The site on this target, a DUF5678 domain-containing protein from Chloroflexota, poses a mixed chemical problem. A strand edge offers backbone hydrogen bonds, while the helices and loops beside it interleave aromatic and aliphatic side chains with charged ones. A binder has to cover the nonpolar surface without leaving buried polar groups unpaired.

Target sequence: MPTITVDSKLYKQLEEVAQTQQSKPEDIADEAFRLYLWEQSRRKIAEESASYRLQHNALKTKYLGQYIAMRQGEVVDHDPDFTALYGRVRQRYGQTPVMITRVEDQPEMVYTRRGFRIEQ

Starting nanobody (VHH) sequence: EVQLQASGGGLVQAGGSLRLSCAASGRTSGIILMAWFRQAPGKEREFVTAINVSDGSASYTDSVKGRFTISRDNAKNTVYLEMNSLKPEDTAVYYCATDIAVGPFTVFFGDLPDYWGQGTQVTVSS

Folding the sequences together gives this model.
């Protein structure tokens, strides 16, 4: 189990929070690490989205209506079929961040959640 | 937050079959795709299959094509993995997982999917 050294005053604050929540300081730290890592992913998403917008005219010329996989500002794969692209990219790049997006007429990406449409 | 519950694992003879289930609950509106990964002892987790929950299209890693079938039941918020012609090398803990969409046509992912279910053990004896 890996360990890190933390400031003792900071650890005392974790202990106080843990006692109030009837949990362990380790659990509070795990949640804090998850939140921090998630925020780093959000920042990478924003960077890739900005790169996509800056390149949009060129990408549109080549890939309109297709899905592209972007990594560090570059297209590394593309496919009209989202699921096929996802599978290839997951097999190839499982260790590194990748953004998959469909190339649209407009450069804006609108955050609309369209997952399971589970209606009774 | 999303919760994923994987089940259906067990012990089976080579050549046998199993059906795994993964039920999603909580904030499922961002789920575009559900996937199965597996991890054998001493190995890294590897991609097995994924399904787009909107249109039912699926992708499979080469070693399971023709033997495994992923399917969905959107009314139950559930995906299934039918595993046929099982081999000892299919022995692993199987995890269902998803990556949350960051836009209507956009997914971002790193090494691990954003959400994991608890694993279910599949053991194929020779």

All structures and binding outcomes here are predictions, with no experimental measurement behind them. Residues are numbered sequentially along each chain, not by an antibody scheme. Each step makes substitutions in the template, meaning the best binder design so far.

In the starting model, the binder's CDR3 runs along the target strand, pairing with the backbone of V98, I100 and R102. CDR1, CDR2 and framework residues cover the target helix from F82 to Q91, and a further group of binder residues surrounds target F116.

## Step 1: S29Y

For S29Y in CDR1, the model expects binding to hold. The serine only grazes target R114 and G115. Tyrosine extends toward target R114, F116, R117 and I118, but its contacts are just as marginal, which suggests that the ring finds nowhere to settle. The template is unchanged.

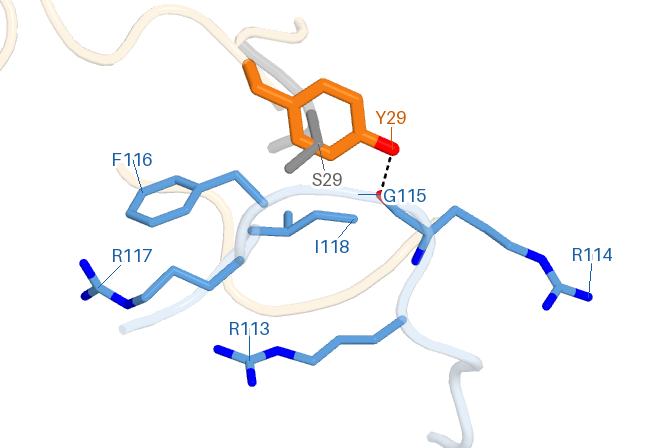
S29Y is shown with the old side chain in gray, the new one in orange and target residues R113 to I118 in blue. Here and below, any dashes link polar atoms that lie close in one sampled model; the description keeps to bonds found in a majority of the models.

## Step 2: V102T

V102T in CDR3 is predicted to be about equivalent to the template. Valine rests against target I45, and threonine does the same. The two side chains share a branched shape, and the contact apparently tolerates a hydroxyl in place of a methyl group without profiting from it. The template keeps V102.

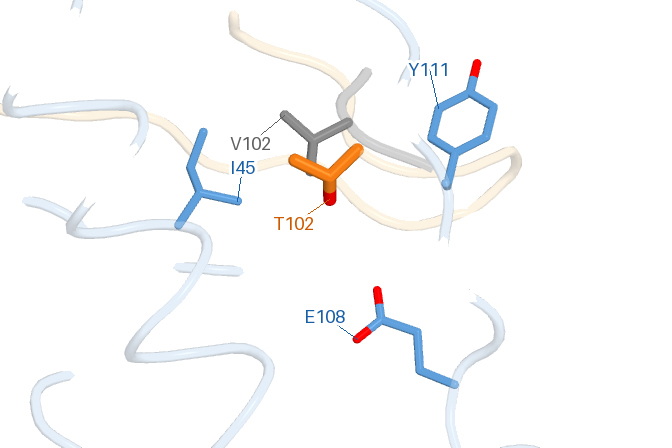
V102T is shown with target I45, E108 and Y111.

## Step 3: F109L

The F109L variant is predicted to bind the target better. In CDR3, F109 sits between the target's helix and strand, touching Y86, V89, R90, V98 and I100, while its backbone hydrogen bonds to that of V98. Leucine keeps the backbone bond and all of the packing except that with V98. The pose shifts, and binder F108 also loses contact with target V98.

The gain therefore does not come from added contacts. One possibility is that the smaller, more flexible leucine fits this largely nonpolar recess more easily and lets the binder seat better. F109L is carried forward into the template.

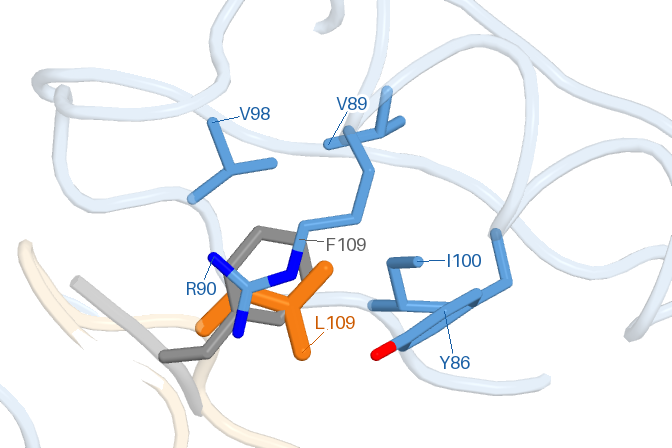
F109L is shown among target Y86, V89, R90, V98 and I100.

## Step 4: F105R

F105R in CDR3 has no appreciable predicted effect on binding to the target. F105 pairs its backbone with target R102 and lies against R102 and E104. Arginine preserves these contacts, reaches target E108, and forms salt bridges with E104 and E108. Binder D111 also comes to rest against target Q95. The new charge pairs may only repay the cost of stripping water from them. The template keeps F105.

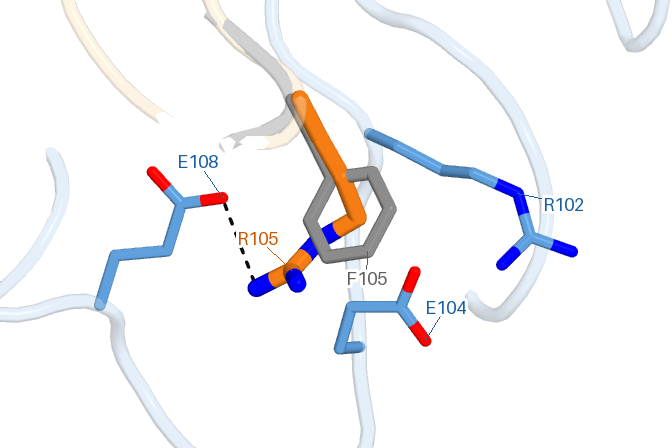
F105R is shown with target R102, E104 and E108.

## Step 5: L33I, P104S and D111G

With L33I, P104S and D111G together, predicted affinity holds. In CDR1, isoleucine covers target F82 and Y86 as leucine does. In CDR3, P104S reduces the packing against target Y111 to a glancing contact. D111G trades a loose approach to target G94, Q95 and T96 for a backbone hydrogen bond to target S41. These changes may offset one another, or each may matter little. The template stays as it is.

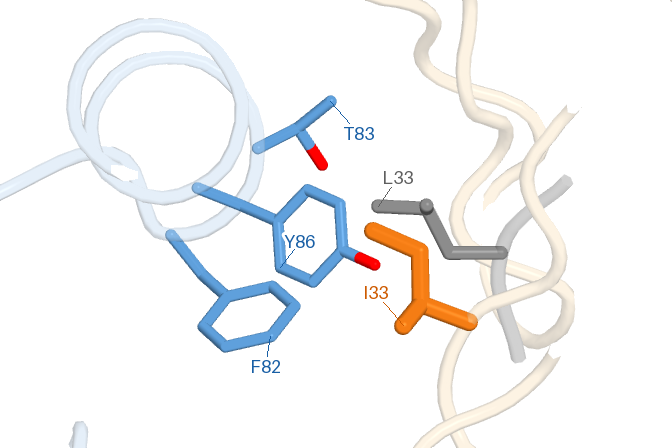
L33I is shown with target F82, T83 and Y86.

## Step 6: S59N, G103S and F105P

For S59N, G103S and F105P, the model expects binding to fall. In CDR2, N59 keeps the contact with target T83 and adds A84. In CDR3, G103 only brushes target F116, and S103 has no lasting partner. P105 touches target Y67 but gives up the packing with R102 and E104 and the backbone bond to R102. Binder P104 also loses its contact with target Y111.

Proline lacks an amide hydrogen and restricts the backbone, so disrupted strand pairing is a plausible cause, although the step does not isolate it. None of these substitutions is kept.

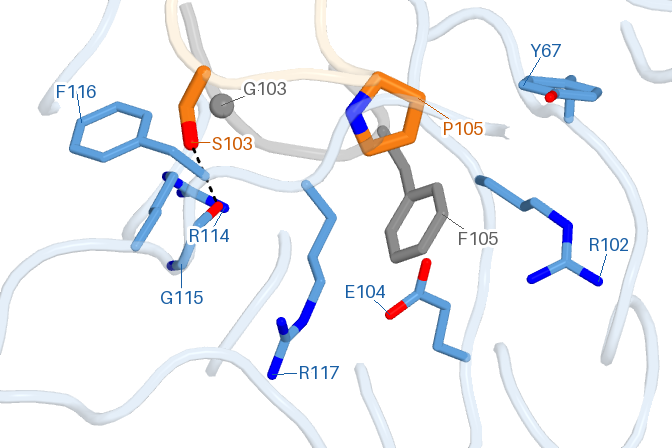
F105P and G103S are shown with target Y67, R102, E104 and R114 to R117.

## Step 7: S59R, D99I and F105S

Against the template, the combination of S59R, D99I and F105S is predicted to be far weaker. R59 retains the contact with target T83, adds A84 and forms a salt bridge with D81. S105 keeps the backbone bond to target R102 and replaces the ring's packing with hydrogen bonds to target E104 and E108.

At the base of CDR3, D99 hydrogen bonds to target Y86 and forms a salt bridge with R90. Isoleucine still touches Y86 but can make neither polar interaction. Binder L109 also loses contact with target R90, and binder P104 with target Y111. Depriving R90 of its partner probably contributes to the drop, as may the loss of the F105 ring. The template is retained.

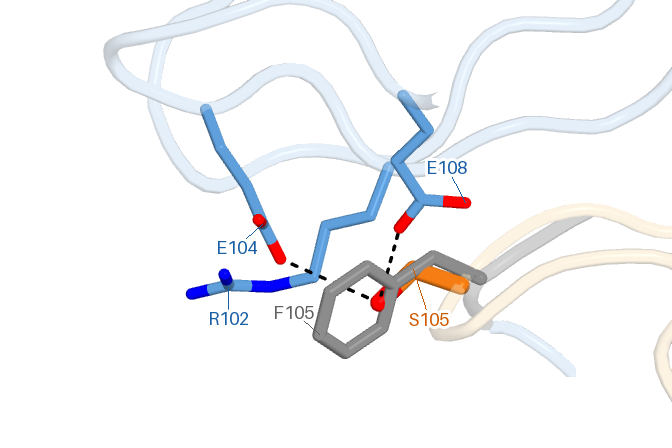
F105S is shown with target R102, E104 and E108.

## Step 8: L112I

The L112I variant is predicted to bind much as the template does. This CDR3 position lies at the margin of the interface, where leucine and isoleucine alike only skim target R90. Moving the branch point of the side chain evidently changes little that the target encounters. The template keeps L112.

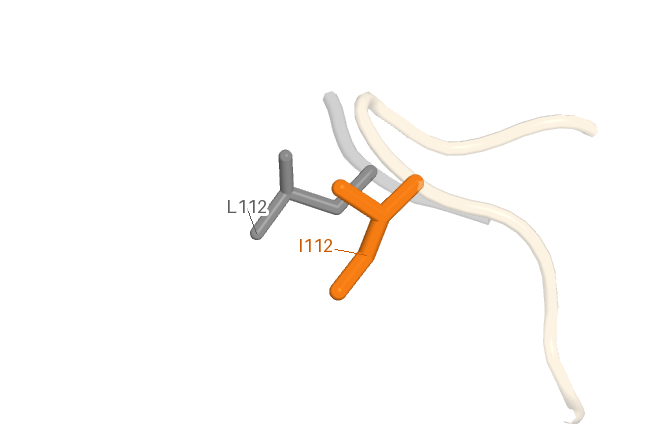
L112I is shown with no target residue near enough to be drawn.

## Step 9: G30R, L33I and V102I

Together, G30R, L33I and V102I are predicted to be favorable for binding. In CDR1, G30 has no stable contact, whereas R30 lies against target Y111. I33 preserves the contacts with target F82 and Y86. In CDR3, position 102 changes partners: valine touches target I45, while isoleucine meets target V110 and forms a backbone hydrogen bond with the backbone of Y111.

Both CDRs thus engage the target loop around Y111, whose ring is a suitable surface for the long chain and flat tip of arginine. This may explain the gain, but no single substitution can be credited. All three are carried forward, joining F109L in the template.

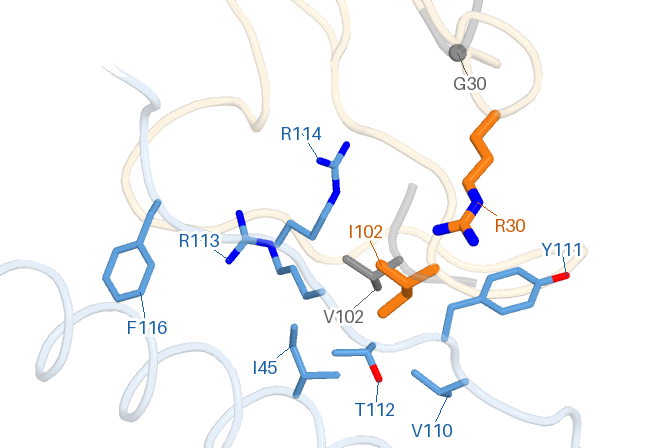
V102I and G30R are shown with target I45, V110 to R114 and F116.

## Step 10: D99Q, G110N and Y115H

After the CDR3 substitutions D99Q, G110N and Y115H, computed affinity holds. Q99 stays against target Y86 but no longer hydrogen bonds to it, and a hydrogen bond replaces the salt bridge with target R90. G110N exchanges a backbone bond to R90 for a hydrogen bond to target S41. Position 115 makes no persistent contact in either form.

Elsewhere, binder N52 gains a hydrogen bond to target T83, and binder T61 and V107 gain packing with target Q91 and I100, respectively. A negative charge at position 99 thus appears dispensable here, perhaps because R90 keeps a polar partner and other contacts compensate. The template is unchanged.

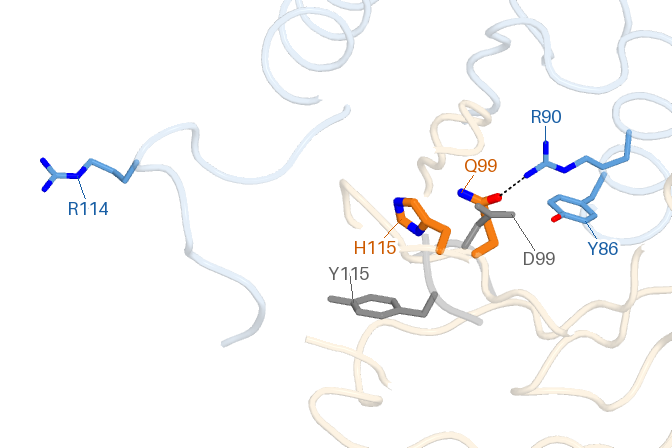
D99Q and Y115H are shown with target Y86, R90 and R114.

## Step 11: F105R

For F105R, now made in the current template, the model expects binding to hold. Arginine keeps the backbone bond to target R102 and the packing with R102 and E104. It adds a salt bridge to target E104 and a backbone hydrogen bond to E108, but also brings its positive charge close to that of R102. Attraction and repulsion may roughly cancel on this patch of mixed charge. F105 remains.

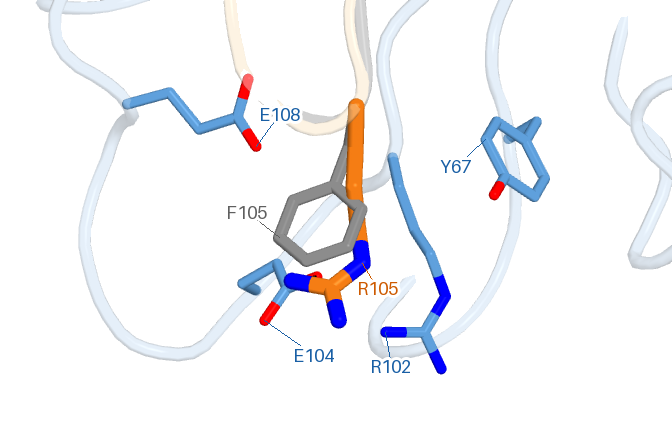
F105R is shown with target Y67, R102, E104 and E108.

## Step 12: A35K, P104Y and L112D

Compared with the template, the variant with A35K, P104Y and L112D is predicted to be far weaker. In the template, A35 of CDR1 lightly touches target Y86, P104 rests on target E108, and L112 skims target R90. The variant has no reliable modelled pose, so its contacts cannot explain the result. Placing charges at two nonpolar positions near the target helix could be costly, as could removing a proline that shapes CDR3. The substitutions are discarded.

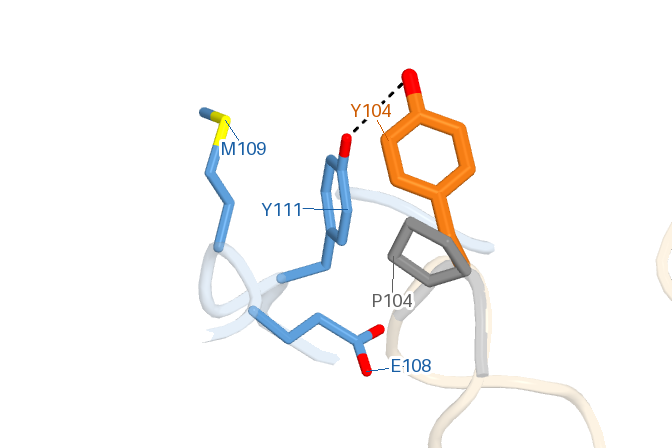
P104Y is shown with target E108, M109 and Y111.

## Step 13: I33Q, D99N and G110N

The variant carrying I33Q, D99N and G110N is predicted to bind far worse. In the template, I33 covers target F82 and Y86, D99 bonds to target Y86 and R90, and the G110 backbone bonds to R90. The model cannot place the variant with confidence, so its new contacts are unknown.

G110N and a neutral amide at position 99 are tolerated together in step 10. Suspicion therefore falls on the polar glutamine facing the target's aromatic rings, on the shorter reach of N99 compared with Q99, or on the combination. The template is retained.

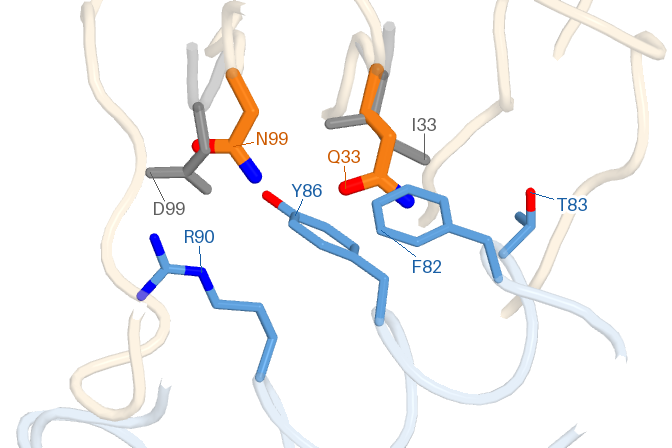
I33Q and D99N are shown with target F82, T83, Y86 and R90, with the variant laid onto the template's pose.

## Step 14: F105L

F105L is predicted to be unfavorable for binding. Leucine keeps the backbone bond to target R102 and still touches R102 and E104, so the contacts alone do not explain the loss. Since arginine is tolerated here, the position may prefer a long side chain ending in a flat group, which can lie along these target residues more closely than a branched leucine. The template keeps F105.

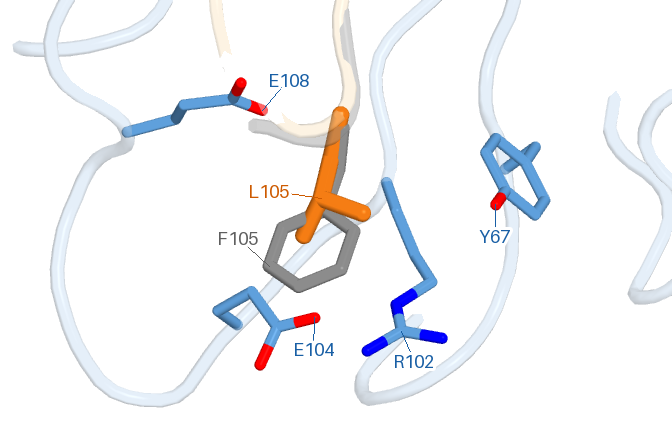
F105L is shown with target Y67, R102, E104 and E108.

## Step 15: A101P

With A101P in CDR3, predicted affinity holds. Alanine grazes target Y111, and proline has no regular contact. Binder R30 loses its packing with Y111, while binder I102 gives up target V110 and the backbone bond to Y111 and instead leans against Y111. That this rearrangement costs so little cautions against attributing the gain in step 9 to any one of those contacts. A101P is not adopted.

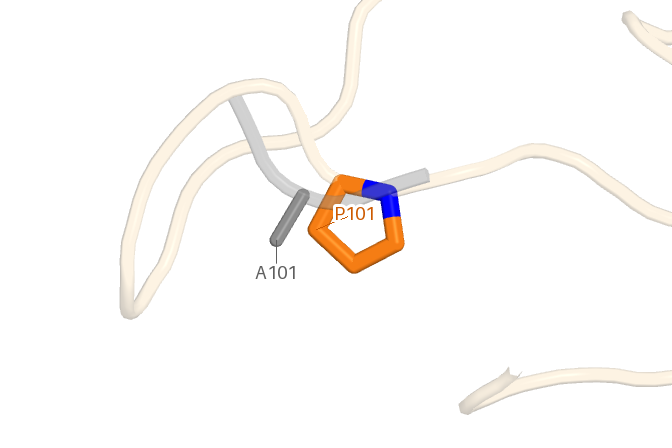
A101P is shown with no target residue close enough to appear.

## The final design

The best design is the template established in step 9, which carries G30R, L33I, V102I and F109L. It is predicted to bind far better than the starting nanobody, and its modelled interface is of moderate confidence. The initial cluster around target F116 is no longer among its steady contacts, while binder D114 forms a salt bridge with target R113.

Final sequence: EVQLQASGGGLVQAGGSLRLSCAASGRTSRIIIMAWFRQAPGKEREFVTAINVSDGSASYTDSVKGRFTISRDNAKNTVYLEMNSLKPEDTAVYYCATDIAIGPFTVFLGDLPDYWGQGTQVTVSS

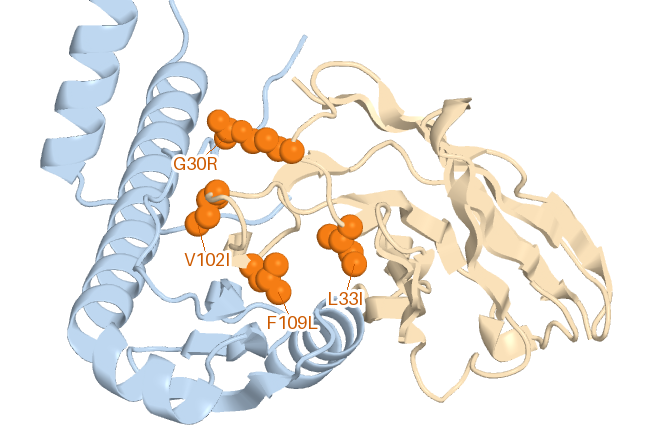
The final complex is shown with the target in pale blue, the binder in pale orange and the side chains that differ from the start as orange spheres.

## What the target wants from a binder

The predictions favor a CDR3 that pairs with the target strand, through the backbones of binder F105, V107 and L109 against target R102, I100 and V98. Between them, binder T106 and F108 cover target M99 and its surroundings, although neither is varied here. The clearest side-chain preferences run in opposite directions: leucine over phenylalanine in the recess at binder position 109, and phenylalanine over leucine at 105, where arginine serves about as well as the ring.

On the target helix, the favored designs place leucine or isoleucine at binder position 33 against target F82 and Y86. At binder position 99 they offer target R90 a polar partner, either aspartate or, in one combination, glutamine. Binder F37, F47, S57 and T61 add to this face. Binder R30 and I102, introduced along with I33, are favored as a set and extend the interface to target V110 and Y111.

The predictions disfavor combinations that put proline or serine at binder position 105, isoleucine or asparagine at 99, glutamine at 33, or charges at 35 and 112 with tyrosine at 104, though none of these is tested alone. Added salt bridges from positions 59 and 105 yield no better variant. Overall, the predictions favor intact strand pairing, well-fitted nonpolar side chains around target Y86 and a polar partner for target R90.